Mutating a minibinder against a Bacteroidaceae acetyltransferase

The target, a GNAT family N-acetyltransferase from Bacteroidaceae, possibly one domain of it: MTEEALRTIDTLIIAFAANKPIGFMCIQDQKIEALFLAPGHIGKGIGKRLIRLAINRYKAFYIDVNEQNAQATDIYRHLGFEVFRRNETDSQGNPFPILHMQLKLHKGGR

The starting binder, 92 residues long: MTKEEILDRRMDEAVARLVREFGIARLHESETYGEAAERLIAEFSHLSIAELAERITTRFRAIGVVGGLSVRSSEEGIDPDADITFREQPLN

Structure prediction before any mutation:
């Protein structure tokens, strides 16, 4: 178990369709640590709503993403995140680059 | 061992099986990440999402899997017209 695996999550947000959980988001220290949505719900704006809630209520201005995950990276860029740092390896030293993204506040949308 | 320690060991073992099946590189892809998370949720279905989310997240982070979204080409599951609500739960 690495040091990173031992860090706790500050906030959990659970998305429900009616009474059934369909996804969650985990936030620690202003960083979105995970976002999972059941397959049929990605394209309905639910992820955007979760991310905007995280930004507005929890100041979740940061996210890390595997460089190989172009789909997630594209979604985050569409939502206003931009890369500000890149590590050549992940936190375990494996050759999997990590993109560190931050919300480009604002004024946003211009 | 405490109940929490037993659960954590079982979760570690389940994640190790997913890594052997998919490989870390494939787990970076949002579709595979989503399938892996769904399998963990199903295997530990006696636990609430609150009990699972942190455990899943920290373990994927520990193996370098970050920022994943569940992305699939087919729609299965819950009524797409159901009202969507969010529950916020500080875990501090």
């Amino acid at each position: 178990m690495t040091e990173e695996a031992l860090r706790t999550i500050d906030t959990l947000i659970i998305a429900f369709a009616a009474n059934k959980p369909i996804g969650f988001m985990c936030i620690q220290d202003q960083k979105i640590e995970a976002l999972f949505l059941a397959p049929g719900h990605i394209g309905k704006g639910i992820g955007k709503r979760l991310i905007r809630l995280a930004i507005n209520r929890y100041k979740a201005f940061y996210i890390d993403v595997n460089e190989q995950n172009a789909q997630a990276t594209d979604i985050y860029r569409h939502l206003g995140f931009e890369v500000f740092r890149r590590n050549e390896t992940d936190s375990q030293g494996n050759p999997f680059p990590i993109l560190h993204m931050q919300l480009k506040l604002h004024k946003g949308g211009r | 061992m405490t109940k929490e320690e037993i659960l954590d060991r079982r979760m570690d073992e389940a994640v190790a099986r997913l890594v052997r099946e998919f490989g870390i590189a494939r787990l970076h892809e949002s579709e595979t990440y989503g399938e892996a998370a769904e399998r963990l949720i199903a295997e530990f279905s006696h636990l609430s999402i609150a009990e699972l989310a942190e455990r899943i997240t920290t373990r994927f982070r520990a193996i370098g899997v970050v920022g994943g979204l569940s992305v699939r080409s087919s729609e299965e599951g819950i009524d797409p017209d159901a009202d969507i609500t969010f529950r916020e739960q500080p875990l501090n």

The site spanned several of the target's strands and neighboring helices. The binder's helices covered target F24, F36 and F96, a long loop ran past target L35 and N66, and a short strand paired with the target's backbone around I14 and F16. Every structure and every change in binding here came from computation, not measurement. Each trial was made on the running best and compared with it.

Trial 1. L69→E was computed to be unfavorable. This leucine, in the binder's long loop, had rested against target L35 and I75. Glutamate reached target Y76 and hydrogen-bonded to it, but gave up those greasy contacts, while nearby backbone bonds to target N66 disappeared. One polar bond apparently could not pay for putting a charge in hydrophobic surroundings.

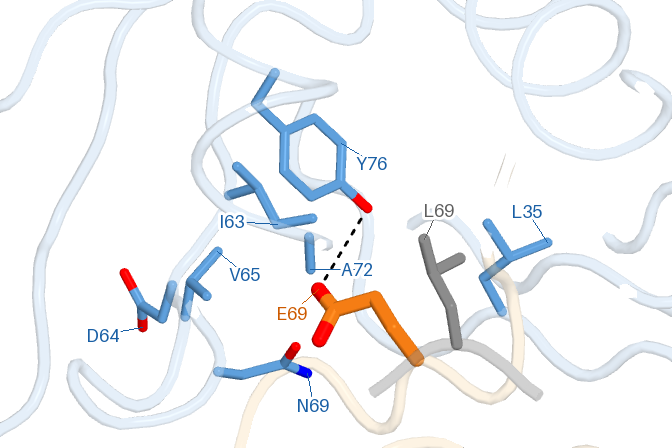
L69→E near target L35, A72 and Y76, with the old side chain gray, the new one orange and target residues blue. Here and below, any dashes link polar atoms that lie close in one sampled model; a bond that most other predictions lack is treated as absent in the text.

Trial 2. S30→N proved far inferior by the score. Serine, in the binder's third helix, had hydrogen-bonded to target N69. Asparagine can make such bonds too, but it is bulkier and may not have fitted. No reliable pose emerged, so that remained a guess.

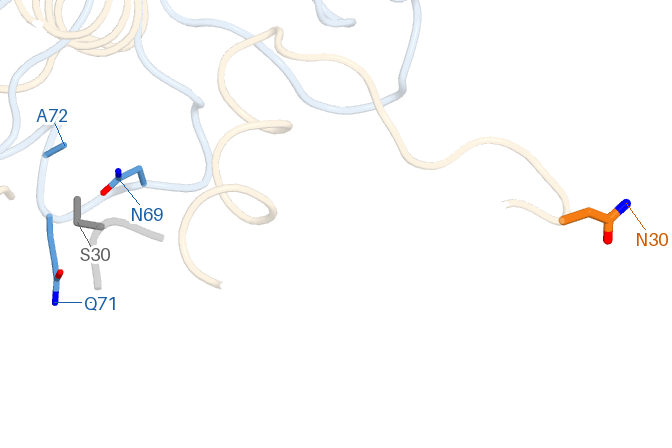
S30→N laid onto the earlier pose, beside target N69, Q71 and A72.

Trial 3. D83→M was computed to be strongly unfavorable. Just ahead of the binder's strand, the aspartate had bonded to target A18 through its backbone, which methionine could also offer. Yet the variant could not be placed with confidence, and the contacts did not explain why.

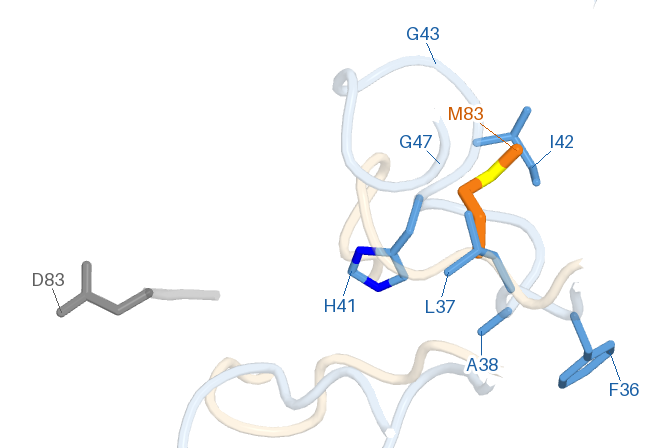
D83→M laid onto the earlier pose, with target F36, L37, H41 and I42.

Trial 4. With P80→Y, the design was far inferior by the score, and its placement became uncertain. The loop proline had only grazed target K44. Proline restricts the backbone, so its value may have lain in shaping the loop.

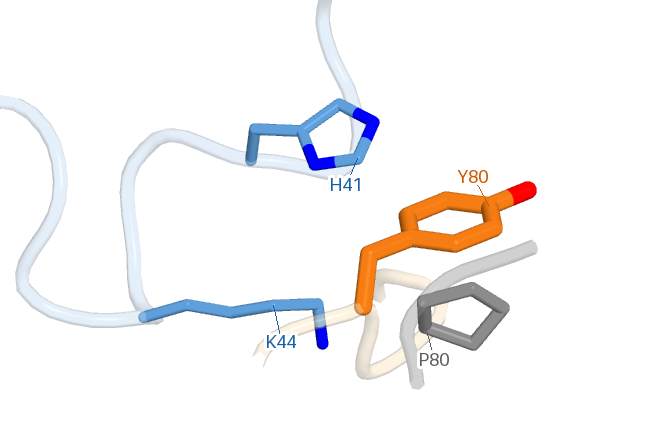
P80→Y laid onto the earlier pose, near target H41 and K44.

Trial 5. The pair V65→T/R87→Y was computed to be highly unfavorable. The loop valine had scarcely met target N66, whereas the strand arginine had paired with the backbone of target I14 and lain against F16. With two changes and no trustworthy pose, neither mutation could be singled out.

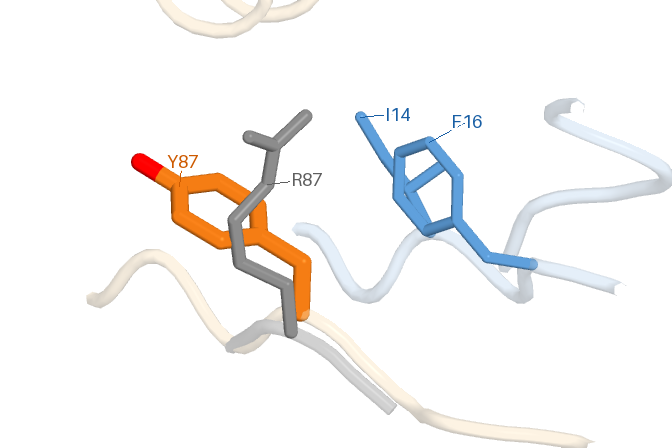
R87→Y beside target I14 and F16.

Trial 6. T58→L/G77→Y was computed to be favorable and became the running best. Neither new side chain did much directly: leucine, in the fourth helix, lost threonine's faint touch on target A5, and tyrosine brushed target K44 and G45 where the loop glycine had made no lasting contact. Elsewhere, binder G68 gained a backbone bond to target L35, and binder V71 settled against target L37, though some other contacts lapsed. The pair may have helped by reseating the loop.

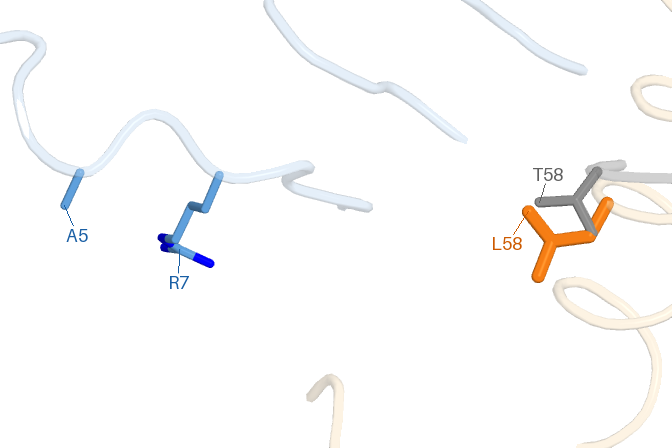
T58→L near target A5 and R7.

Trial 7. E54→R came out far inferior by the score. In the running best, this fourth-helix glutamate had no persistent partner. Arginine ended up close to target R7, positive beside positive, and binder G68 lost its bond to target L35. Repulsion in this particular pose was a plausible cause.

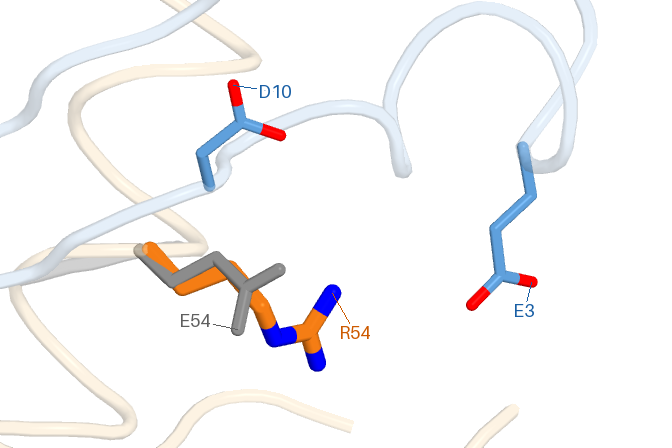
E54→R with target E3 and D10.

Trial 8. Y77→N/L91→F was computed to be unfavorable. Asparagine lost the tyrosine's light contact with target K44 and G45. Near the binder's end, leucine had nestled against target D10, T11 and L12, but phenylalanine only skimmed I9. Both positions lost contact, so either could have been responsible.

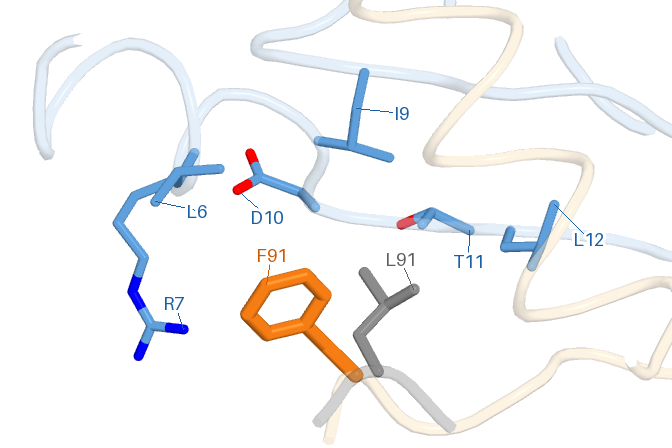
L91→F among target I9, D10, T11 and L12.

Trial 9. H28→N/A37→V was superior by the score and was carried forward. In the second helix, asparagine gave up histidine's hydrogen bond to target N66 but still leaned on it and kept the backbone bond to target N69. In the third helix, valine retained alanine's contact with target F36 and also reached F24. A little more hydrocarbon between two aromatic rings was an attractive explanation, although valine was never tested alone.

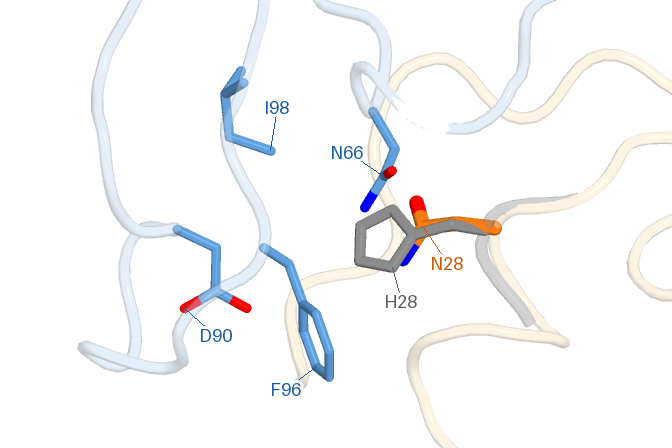
H28→N near target N66, D90 and F96.

Trial 10. For G34→I/V66→K, the change was computed to be strongly unfavorable, and no dependable pose was found. Glycine, in the third helix, had lain just within reach of target F36, where isoleucine might have crowded it. The loop valine had sat against target D64 and I98, and lysine may have suited that snug spot poorly despite the nearby acid.

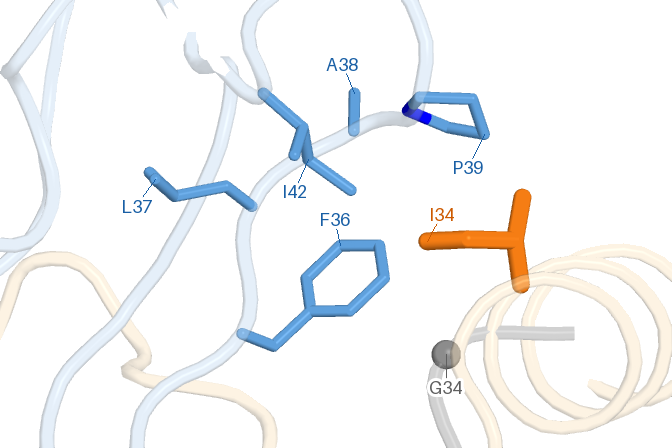
G34→I laid onto the earlier pose, beside target F36, L37 and P39.

Trial 11. F86→N was far inferior by the score. From the binder's strand, phenylalanine had filled a largely hydrophobic patch formed by target A15, I46, R49, L50 and L53. The small, polar asparagine merely brushed target K48. The pose shifted, and binder D83 and I84 lost contacts too, suggesting that the ring had anchored this whole segment.

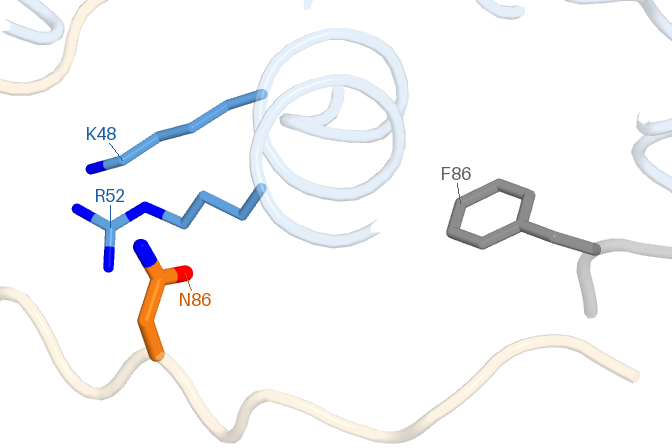
F86→N with the old binder laid onto the new pose, near target K48 and R52.

Trial 12. I24→A/S70→I was computed to be very unfavorable. Shortening the second-helix isoleucine removed its contact with target F96. The loop serine had touched target F36 and bonded to the backbones of L35 and L37; isoleucine met target I75 instead, and neighboring backbone bonds to target D64 and L35 vanished. Either loss could have mattered.

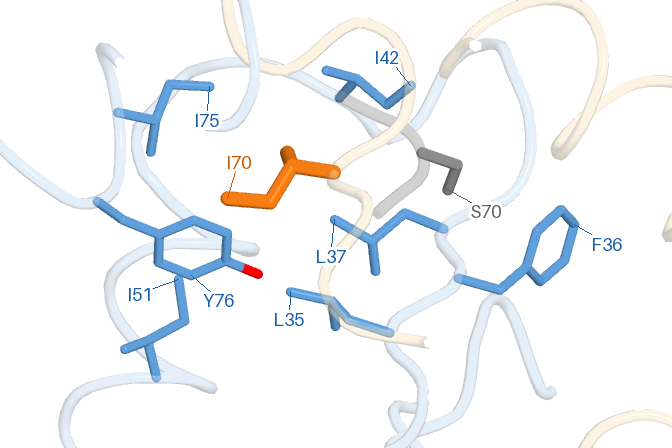
S70→I among target L35, F36, L37 and I75.

Trial 13. I49→D/T57→S left the design far inferior by the score, without a credible pose. Both lay in the fourth helix, with isoleucine covering target I14, P21, G23 and F24, and threonine against target C26, E33 and A34. Aspartate would have put a charge on a nonpolar surface, and serine removed a methyl group, but their effects could not be separated.

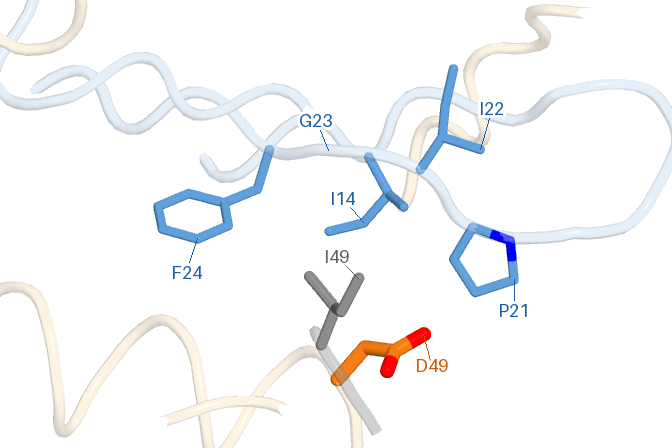
I49→D laid onto the earlier pose, over target I14, P21 and F24.

Trial 14. On its own, S70→W was computed to be strongly unfavorable. Tryptophan still touched target F36, but the bonds to the backbones of target L35 and L37 were gone, and binder V66 and L69 each lost a contact. The position seemed to need a small hydroxyl that could tuck against the target's main chain.

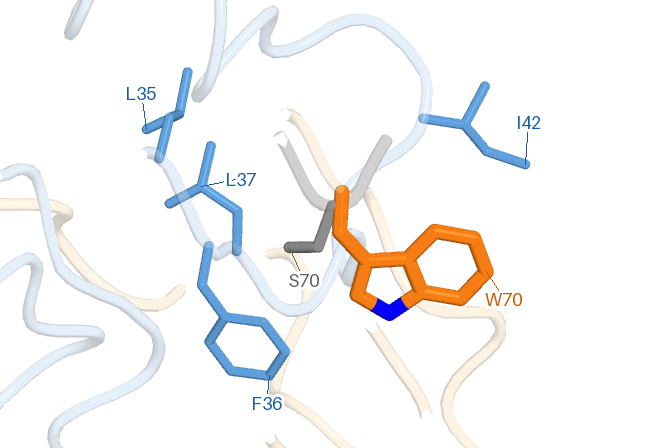
S70→W beside target L35, F36 and L37.

Trial 15. The combination E54→F/S70→L was far inferior by the score. Glutamate 54 by now rested on target I9, and phenylalanine extended that contact to L12. Leucine, however, traded the serine's hydrogen bonds for a contact with target I42. The other replacements of binder S70 made this the likelier culprit, without clearing the phenylalanine.

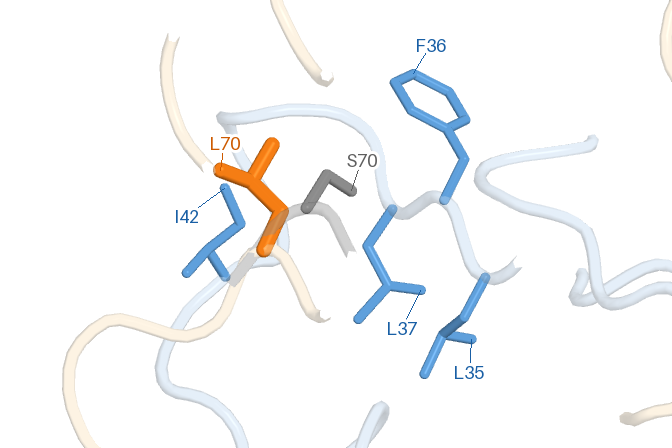
S70→L near target L35, F36, L37 and I42.

Trial 16. E54→R, tried again, was computed to be favorable and became the running best. Where glutamate had touched only target I9, arginine lay along L6, I9 and L12 and hydrogen-bonded to the I9 backbone. Binder D8 and R55 also engaged target M1 and L6, respectively. An arginine offers both a long greasy stem and a bond-donating tip, and here both appeared useful. Since trial 7 the binder had changed only by H28→N/A37→V, both distant in sequence; the target's N-terminal segment may have sat differently, but the contacts did not show why.

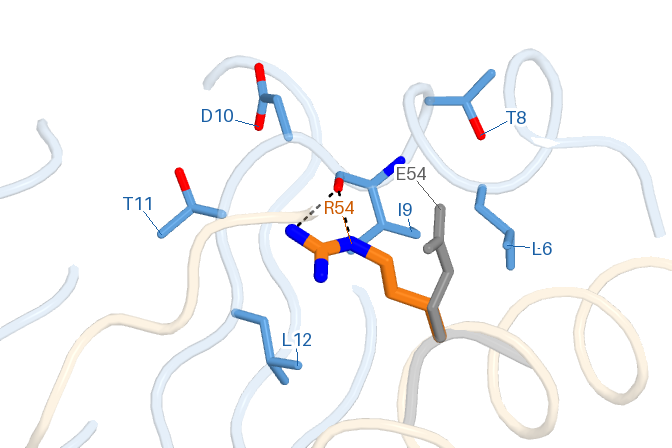
E54→R against target L6, I9 and L12.

Trial 17. A25→D/G68→F was inferior by the score. Aspartate, in the second helix, kept alanine's contact with target F96 but placed a charge by the ring. The loop glycine had bonded to the backbones of target E33 and L35, whereas phenylalanine made only glancing contacts there. Its bulk probably held the loop away, though the aspartate may have contributed.

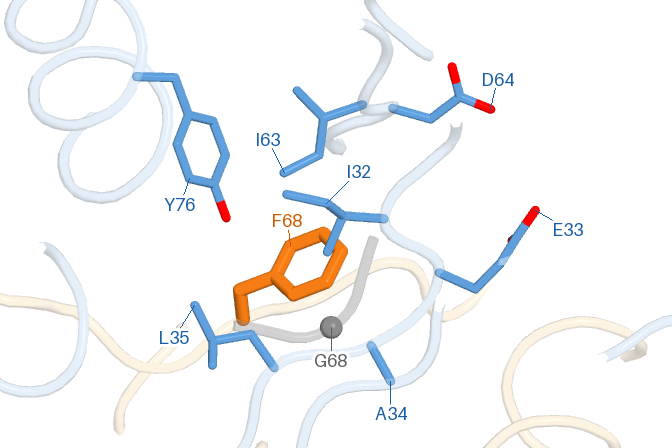
G68→F near target E33, A34, L35 and Y76.

Trial 18. The single mutation I49→H was computed to be unfavorable. Isoleucine had covered target P21 and F24; histidine kept P21 but exchanged F24 for I14. Farther along the helix, binder R54 lost its bond to target I9. As with the earlier aspartate, a more polar side chain seemed a poor match for this surface.

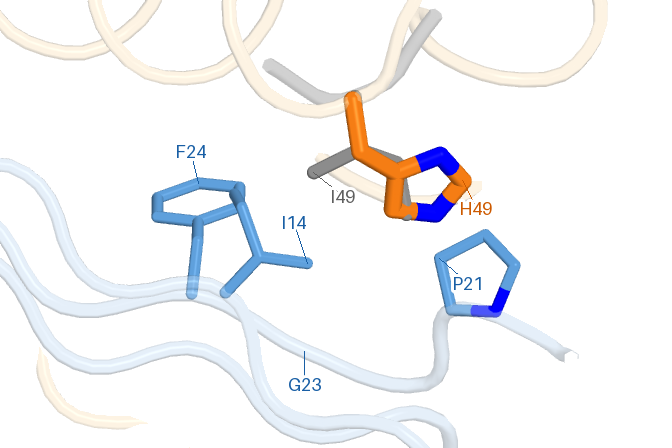
I49→H among target I14, P21 and F24.

Trial 19. N28→Q/R55→F turned out far inferior by the score. Glutamine preserved the asparagine's contacts and added target F96. In the fourth helix, phenylalanine lost arginine's contact with target L6, while binder D8 and R54 lost their bonds to target M1 and I9. Disruption around the target's N-terminus looked the likelier cause, although neither mutation was isolated.

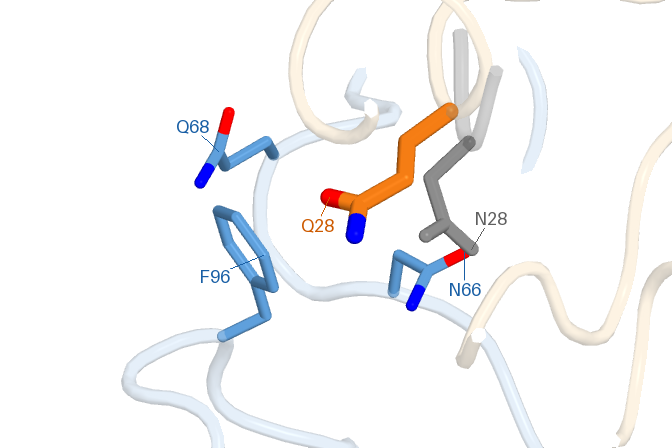
N28→Q beside target N66, Q68 and F96.

The best design overall came from trial 16 and carried H28→N/A37→V/E54→R/T58→L/G77→Y. It was far superior to the start by the score, with a confidently predicted interface, in which binder L58 now lay against target M1, L6 and I9.

Its sequence: MTKEEILDRRMDEAVARLVREFGIARLNESETYGEAVERLIAEFSHLSIAELARRITLRFRAIGVVGGLSVRSSEEYIDPDADITFREQPLN

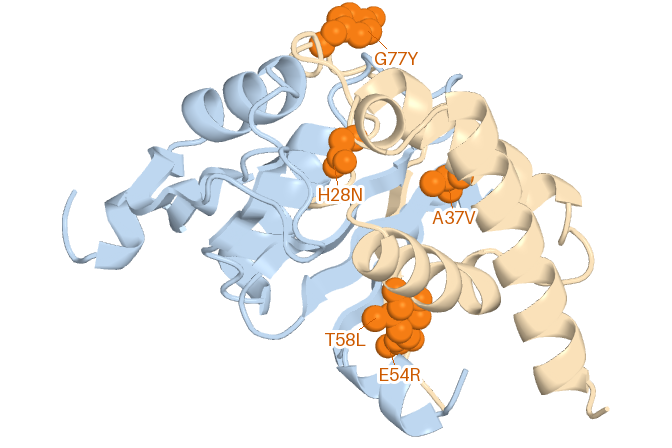
The whole final complex, with the target pale blue, the binder pale orange and side chains that differ from the start as orange spheres.

What did this target want? The predictions favored hydrophobic side chains on its hydrophobic patches: binder F86 against target I46, L50 and L53, binder I49 over target P21 and F24, and binder L69 beside target L35. Valine 37, reaching target F24 and F36, belonged to a favorable pair, as did leucine 58 and tyrosine 77. Arginine 54 was favored only where it could lie along target I9 and L12 and bond to the backbone, rather than approach target R7.

They also favored close main-chain pairing, both along the binder's strand and through a small serine at 70 and, less certainly, glycine at 68. Binder S30 and P80 were best left alone, as was D83, for reasons less clear. What the predictions disfavored was polarity on the greasy patches, bulk where the backbones met, and like charges brought together.